# Nanobody substitutions against a putative pre-16S rRNA nuclease

A glutamate stands out on the helical face of this bacterial protein, a putative pre-16S rRNA nuclease, placing a negative charge beside a patch of methionine, leucine and alanine.

Target sequence: MRILGIDHGDKRVGLALSDPLGITAQPLATISAVEAMAKIKDVIIQYPEIALIVVGLPKNLRGEIGPQGEKVQQFMAELKTITDLKIISWDERFSTKAMERELIEAGLSREKRKSVIDKLAAAAILQNYLDSQRHAPKN

Starting nanobody: DVQLQASGGGSVQAGGSLRLSCVASQNVFTGILVGWYRQVPGSQRERVALILLGLILYAGSVEGRFTISRDNAKNSIYLQMNNLKPEDSAVYYCRAVAGGDYWGQGTQVTVSS

A model of the two together, with the target as the first chain:
Amino acid sequence: MRILGIDHGDKRVGLALSDPLGITAQPLATISAVEAMAKIKDVIIQYPEIALIVVGLPKNLRGEIGPQGEKVQQFMAELKTITDLKIISWDERFSTKAMERELIEAGLSREKRKSVIDKLAAAAILQNYLDSQRHAPKN
Amino acid sequence: DVQLQASGGGSVQAGGSLRLSCVASQNVFTGILVGWYRQVPGSQRERVALILLGLILYAGSVEGRFTISRDNAKNSIYLQMNNLKPEDSAVYYCRAVAGGDYWGQGTQVTVSS
Repeated sequence: MRILGIDHGDKRVGLALSDPLGITAQPLATISAVEAMAKIKDVIIQYPEIALIVVGLPKNLRGEIGPQGEKVQQFMAELKTITDLKIISWDERFSTKAMERELIEAGLSREKRKSVIDKLAAAAILQNYLDSQRHAPKN
Repeated sequence: DVQLQASGGGSVQAGGSLRLSCVASQNVFTGILVGWYRQVPGSQRERVALILLGLILYAGSVEGRFTISRDNAKNSIYLQMNNLKPEDSAVYYCRAVAGGDYWGQGTQVTVSS
């Protein structure tokens, strides 16, 4: 089975797809937010082995859902109208923060870091989810 | 628990080669960030080579001489170090970020003039 990862943003939505064994995540596409539902439906049709959708959920430092997280929750509600696939949220704070720190240390400009993060954020969220399923005994 | 075991260090003359290995007790090298760091006593630990979701990043001082690789079937990552210089002498640490942040115990590399 494959898992679809989604990083929702105001203007752009990032997509990532797992391998068939659910071990590694790879970036799939970056699409406009306006076209997101149509494009995601096309991806689900193109990859019928997708069995789960994981959506990154931003939380503040206290673990609370703020305005961006509320937008993600609305996005997830809309997504449920176009597919019967199981949709879960996943905390994105650890994966994207670690990635940006390493890009800063690598000396990439702010513009280049933003480009890399935009391309990789969905994959980072999905990979963090996949890793948590393999290293946790259960629950 | 996840344990990372680094090995392959040693003493070598300048211009020589070494290959470092890091074996994990669990499959953590499919994680978001895996790679190698190094530290000279009295200095901060510095990035040497990383795999960040398929993006490979090298420190400028080692680019072209070092190659990071990964073998997920063996729960291992490697660092091939060619054309070694005395300034490459350090303790080398492997790292994996996969649900947690894991570090190996280090392996000493010493390069003589």

All structures and outcomes here are model predictions, and none was tested experimentally. Numbering runs sequentially along each chain, without an antibody scheme.

That glutamate, target E102, began in a salt bridge with binder R95 and a hydrogen bond with binder Y37. The binder's CDR2 lay against the neighbouring nonpolar patch, while CDR1 reached along the helix bearing target Q127, R134 and H135. Each mutant was compared with the parent sequence, meaning the best design up to that point. All substitutions were in the binder.

## 1. G31D

G31, in CDR1, only brushed target Q127 and D131. G31D was predicted to weaken binding and was dropped. The mutant had no reliable pose. Repulsion from D131 was possible, but any side chain might have crowded this spot or restricted a backbone shape that glycine allowed.

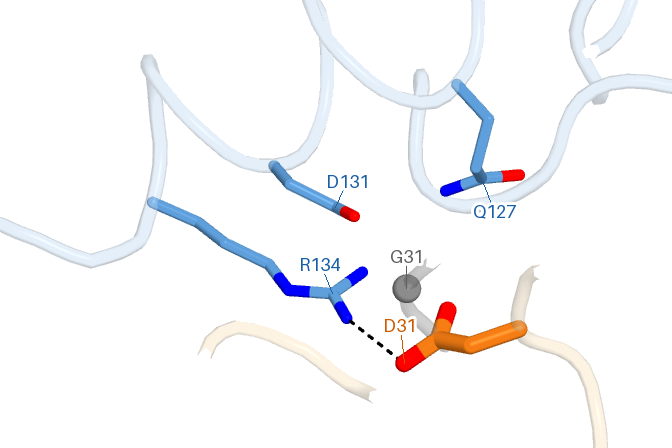
G31D near target Q127, D131 and R134, with the old side chain in gray, the new one in orange and target residues in blue. The close-ups each come from a single predicted structure, whose polar contacts are dashed; the discussion ignores those that don't recur across predictions.

## 2. L57K

L57, in CDR2, lightly touched target L103 and A106. The predicted verdict on L57K was a loss, so leucine stayed. No convincing complex emerged, perhaps because a charged amine was a poor partner for these nonpolar residues.

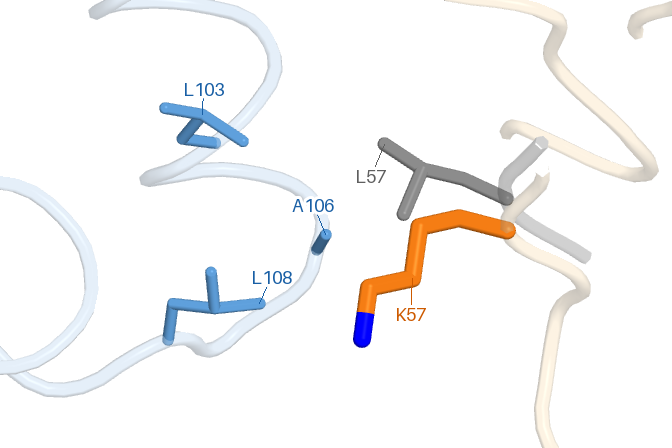
L57K beside target L103, A106 and L108.

## 3. Q26H

Q26, in CDR1, grazed target H135. The Q26H change was about neutral for predicted binding and was not adopted. Histidine made no lasting contact, suggesting that this peripheral position contributed little.

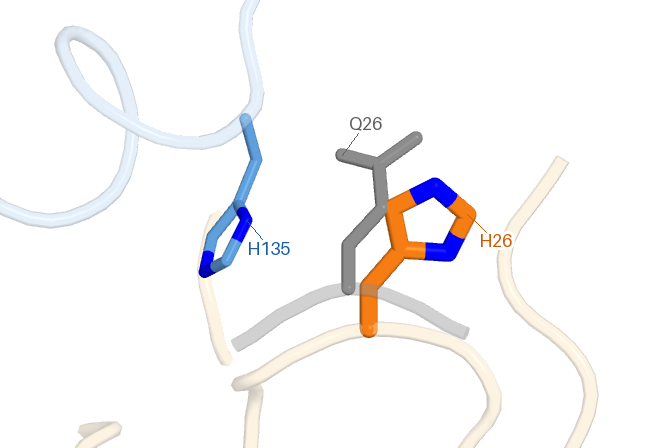
Q26H near target H135.

## 4. G31M

Methionine replaced the CDR1 glycine that skimmed target Q127 and D131. G31M weakened predicted binding and was discarded. Its placement on the target was uncertain. Since methionine is uncharged, the trouble at this position seemed to go beyond repulsion, pointing to limited room or backbone strain.

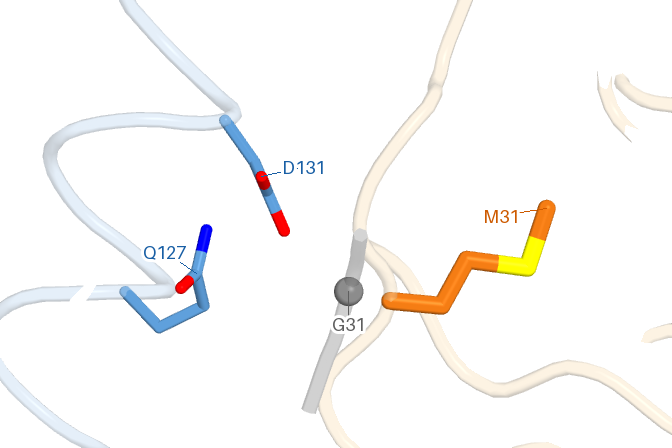
G31M beside target Q127 and D131.

## 5. I32R, L53R and L55D

I32, in CDR1, rested against target S95, Q127 and N128. In CDR2, L53 lay on target A123, A124 and Q127, while L55 just reached L103 and V116. The computed verdict on the three substitutions was a loss, and none was kept. The mutant lacked a dependable pose. Burying charges where hydrocarbon had been was probably costly, though no single substitution could be blamed.

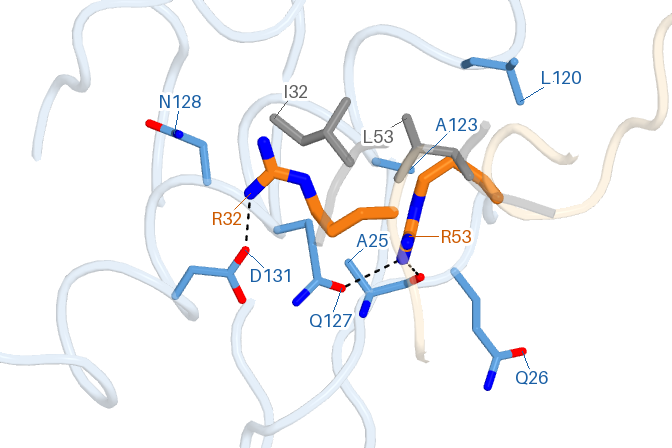
I32R and L53R among target residues including L120, A123, Q127, N128 and D131.

## 6. L57I

Isoleucine replaced the CDR2 leucine at the edge of target L103 and A106. The L57I change was roughly neutral for modelled binding, and the parent sequence stood. Isoleucine made the same light contacts. Set beside the lysine result, this suggested that nonpolar character mattered more than branching.

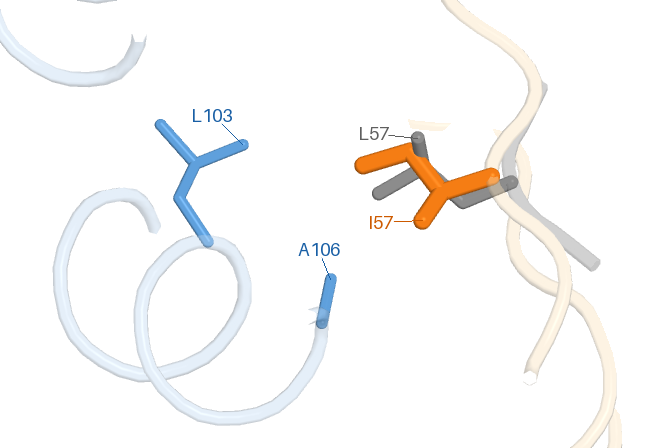
L57I beside target L103 and A106.

## 7. T30P, I32F and D101E

In CDR1, T30 lay against target T24, with a backbone hydrogen bond to Q127 and a hydrogen bond to R134. I32 contacted target S95, Q127 and N128, while D101, in CDR3, had no steady partner. Together the substitutions were predicted to strengthen binding greatly, and this mutant became the parent sequence.

P30 gave up threonine's contacts and settled on target I23. F32 spread across target S95, A98, M99 and A124, with a backbone hydrogen bond to D131. E101 still had no steady contact. Elsewhere, binder Y37 lost its hydrogen bond to target E102, and binder V97 left target F94. The aromatic ring plausibly filled the nonpolar surface between helices better, and proline may have stiffened the loop, but neither was tried alone.

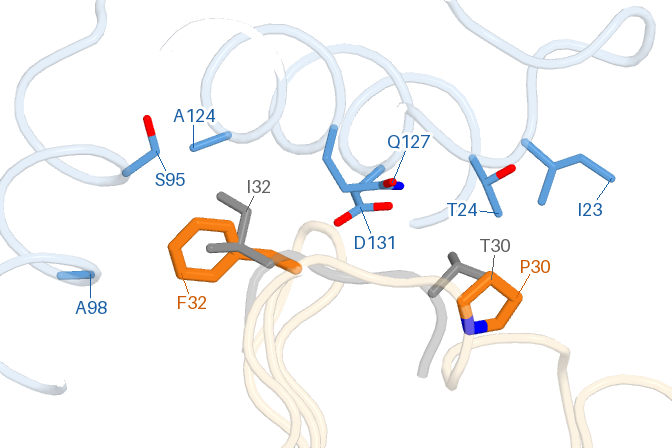
I32F and T30P with target I23, T24, S95, A98, A124, Q127 and D131.

## 8. L57I in the new parent sequence

L57 still made only glancing contact with target L103 and A106. The predicted verdict on L57I was again about neutral, and leucine remained. Isoleucine now sat against A106, apparently an even exchange between side chains of equal size.

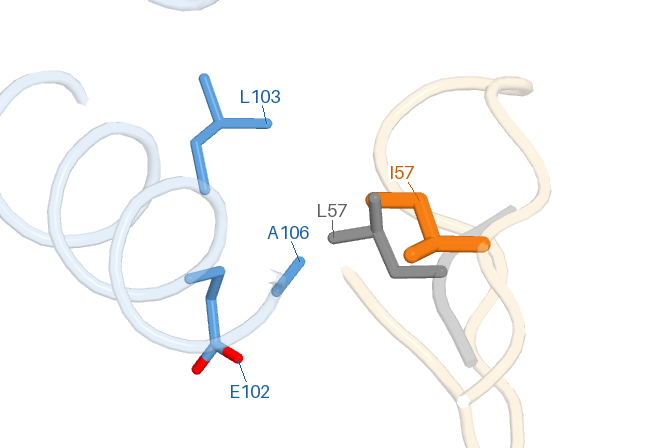
L57I near target E102, L103 and A106.

## 9. L53W

L53, in CDR2, nestled against target A123, A124 and Q127. The L53W change badly hurt predicted binding and was rejected. The mutant could not be placed with confidence. Small alanines let a partner approach a helix closely, and the bulky indole probably did not fit the space that leucine occupied.

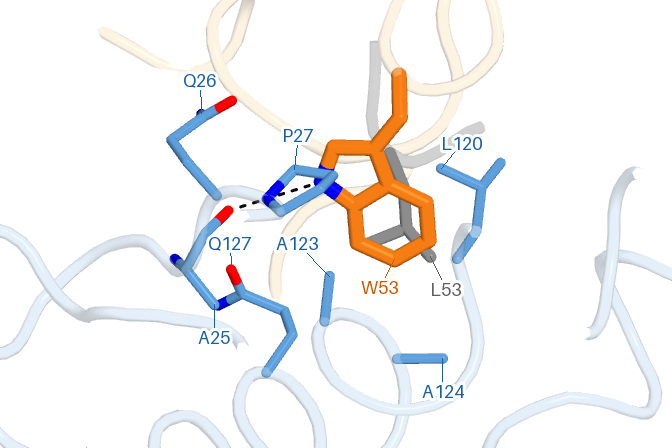
L53W among target residues including L120, A123, A124 and Q127.

## 10. G31Y

Tyrosine replaced G31, which still lay just within reach of target Q127 and D131. G31Y sharply weakened modelled binding, so glycine stayed. The ring met target R134, but binder N27 lost a backbone hydrogen bond to target H135. Making room for the side chain may have displaced CDR1, at a cost the new contact did not repay.

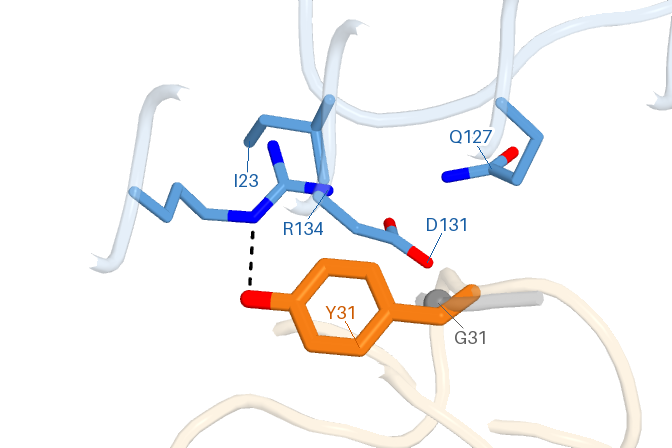
G31Y near target I23, Q127, D131 and R134.

## 11. L50G

L50, in CDR2, by now had only a faint contact with target E102. The computed verdict on L50G was a gain, and it entered the parent sequence. Glycine had no steady contact, but binder F32 now also leaned on target Q127. The benefit seemed indirect: removing bulk may have let the loops settle or left more room around the charged glutamate.

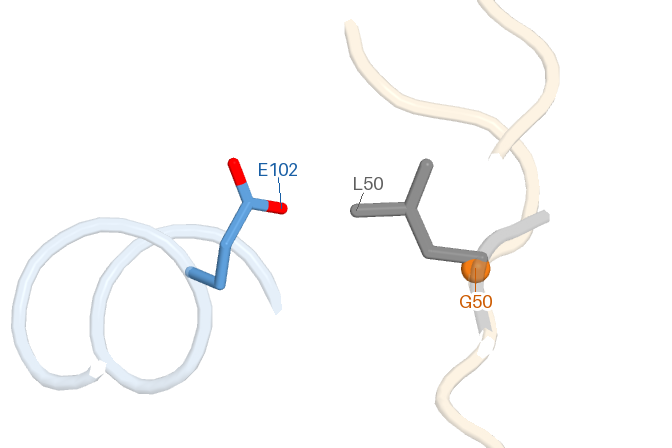
L50G near target E102.

## 12. A98P

Binder A98, in CDR3, rested on target D131. The A98P change was predicted to hurt binding severely and was set aside. Proline contacted target H135 instead. Its ring restricts the backbone and removes an amide hydrogen, either of which could have shifted the loop away from D131.

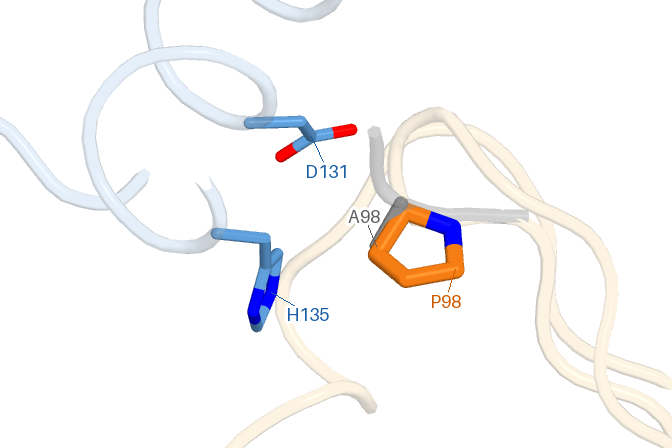
A98P beside target D131 and H135.

## 13. L53T, Y58H and V97T

L53 sat on target A123, A124 and Q127. Y58, also in CDR2, skimmed target A106, and V97, in CDR3, brushed target D131. The combination greatly weakened predicted binding and was not retained. No trustworthy pose was found. Shrinking the well-packed leucine to a polar threonine was a plausible cause, although the other substitutions could have contributed.

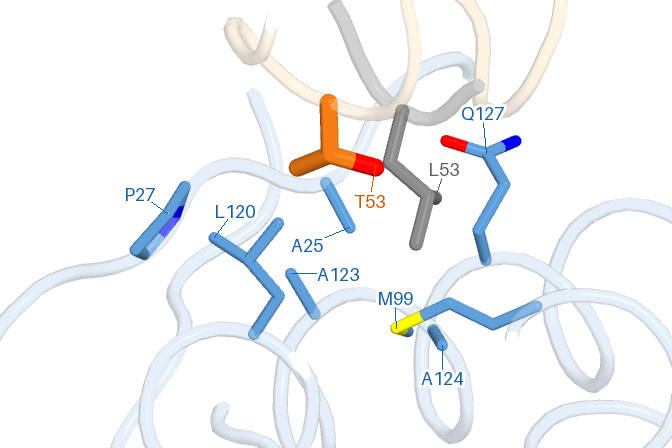
L53T among target residues including M99, L120, A123, A124 and Q127.

## 14. G99A

G99, in CDR3, lay in loose contact with target D131, H135 and P137. The predicted verdict on G99A was a loss, and glycine was retained. Alanine pressed more closely on D131 and H135, so lack of contact did not explain the result. The loop may have needed glycine's backbone freedom.

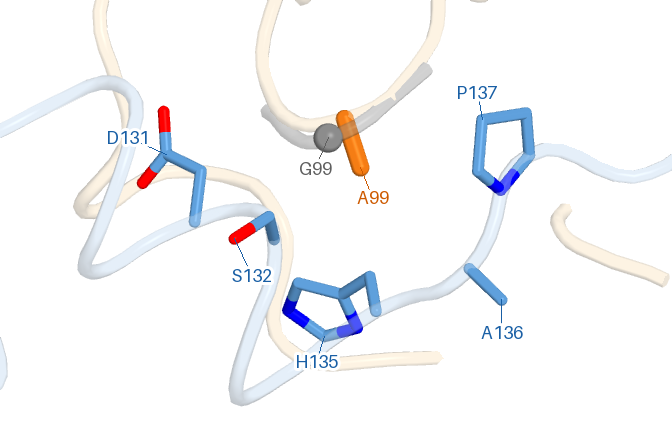
G99A near target D131, S132, H135, A136 and P137.

## 15. V34A

V34, in CDR1, had no regular contact with the target. The V34A change helped predicted binding and was carried into the parent sequence. Alanine had no regular contact either, but binder L52 gained packing on target E102 while L53 lost it on target A123. A smaller side chain may have adjusted the nanobody's internal packing and so moved CDR2, though the contacts alone did not explain the gain.

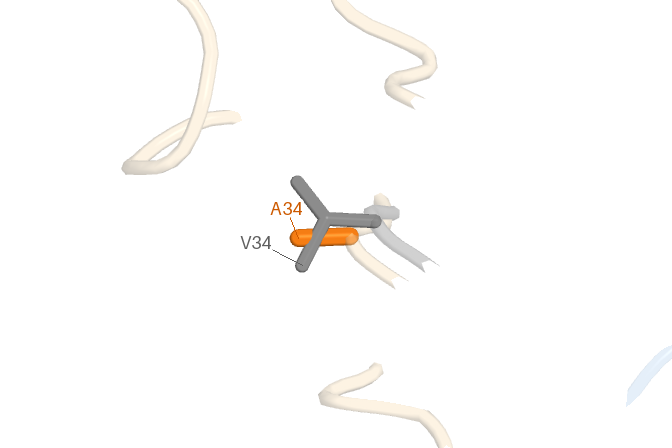
V34A, with no target residue close enough to be drawn.

## 16. V28I, P30A and L53F

In CDR1, V28 lay on target H135 and P30 on target I23. L53, in CDR2, now contacted target L120, A124 and Q127. These substitutions were predicted to weaken binding greatly, and the parent sequence stood.

I28 had no steady contact, A30 moved to target T24, and F53 added A123 to leucine's partners. Binder G99 gained a backbone hydrogen bond to target D131, but binder N27 lost its own to R134, and F32 came away from S95 and A124. The larger ring may have crowded F32, which shared A124, although the CDR1 substitutions could equally have unsettled the loop.

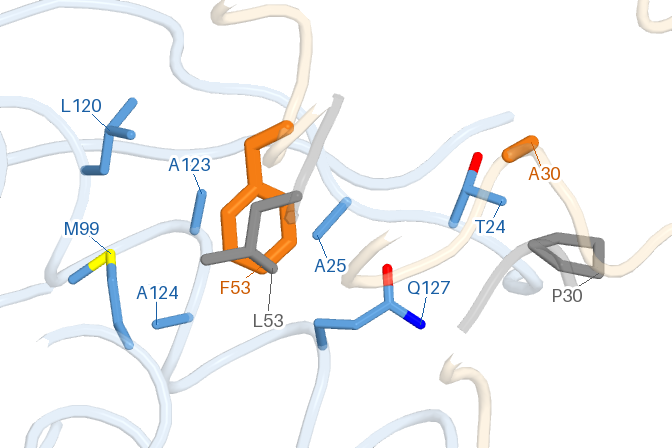
L53F and P30A among target residues including T24, M99, L120, A123, A124 and Q127.

## 17. G31T

Threonine replaced G31, still in light contact with target Q127 and D131. The computed verdict on G31T was a large loss, and it was dropped. T31 formed a hydrogen bond to D131, while binder L53 regained target A123 and L52 left target E102. Acidic, nonpolar, aromatic and small polar replacements had all fared worse, suggesting that glycine's size or flexibility was what mattered.

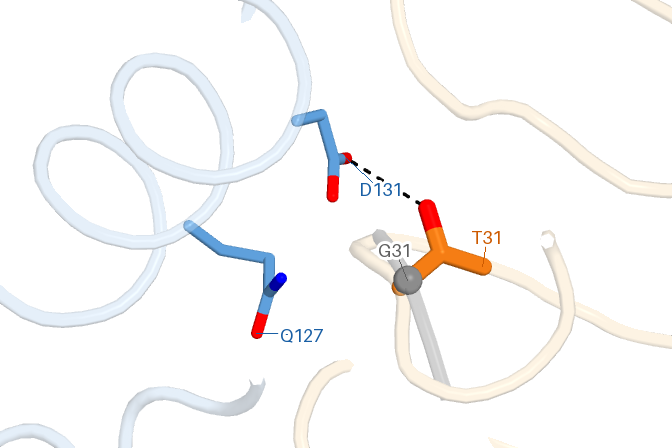
G31T beside target Q127 and D131.

## 18. P30N

P30, in CDR1, rested on target I23. The P30N change was about neutral for predicted binding, so proline stayed. Asparagine traded that packing for a hydrogen bond to target R134, while binder L53 picked up target A123 and L52 lost target E102. The position appeared to accept either kind of interaction, so proline was probably not essential in this background.

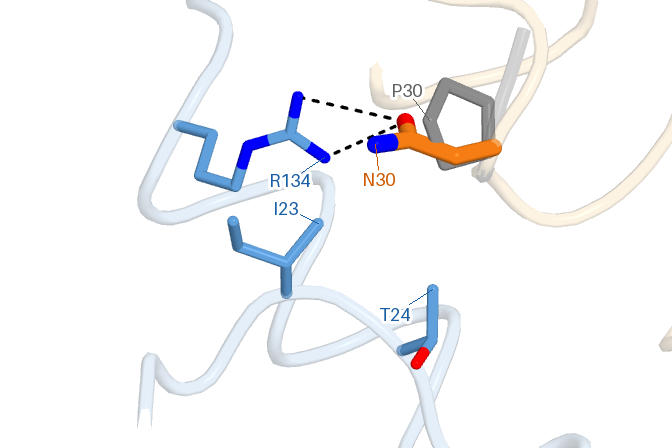
P30N near target I23, T24 and R134.

## What the predictions favor

The best design came from mutant 15 and carried T30P, I32F, V34A, L50G and D101E. Its predicted binding was far better than that of the starting nanobody, and its interface was modelled with confidence.

Final sequence: DVQLQASGGGSVQAGGSLRLSCVASQNVFPGFLAGWYRQVPGSQRERVAGILLGLILYAGSVEGRFTISRDNAKNSIYLQMNNLKPEDSAVYYCRAVAGGEYWGQGTQVTVSS

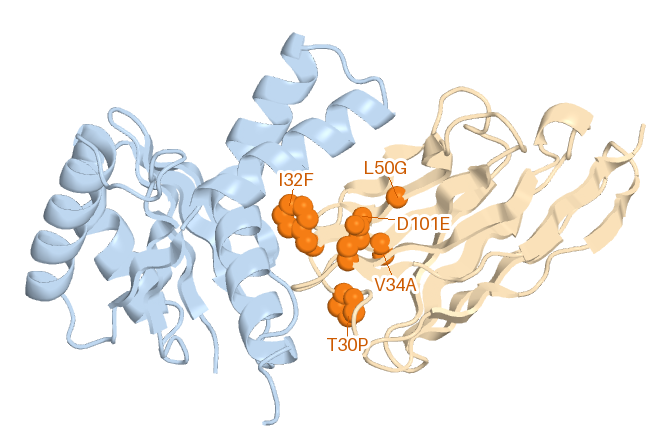
The final complex, with the target in pale blue, the binder in pale orange and side chains that differ from the start as orange spheres.

The predictions favored a nonpolar centre. Binder F32 covered target S95, A98, M99 and A124, although its benefit was seen only alongside other substitutions. Binder L52 lay on target M99, E102 and L103, and L53 on L120, A124 and Q127. Leucine was preferred at position 53: tryptophan fared much worse alone, and arginine, threonine and phenylalanine appeared only in poorer combinations. Position 57 suited leucine or isoleucine against target L103 and A106, but not lysine.

Positive charge sat beside this centre, with binder R47 and R95 forming salt bridges to target E102, and R47 also to E105. Binder L33 packed on E102 as well. None of these three was varied. Along the other helix, the binder's N27 and F32 backbones hydrogen-bonded to target R134 and D131 respectively, while V28 rested on H135 and binder A98 on D131. Position 30 accepted either proline against target I23 or asparagine reaching R134.

Small residues were favored around these contacts: glycine at binder positions 31, 50 and 99, and alanine at 34 and 98. The predictions argued against charges on the nonpolar patch, extra bulk at 53, proline at 98 and replacing G31 or G99, even when the new side chain made a contact of its own.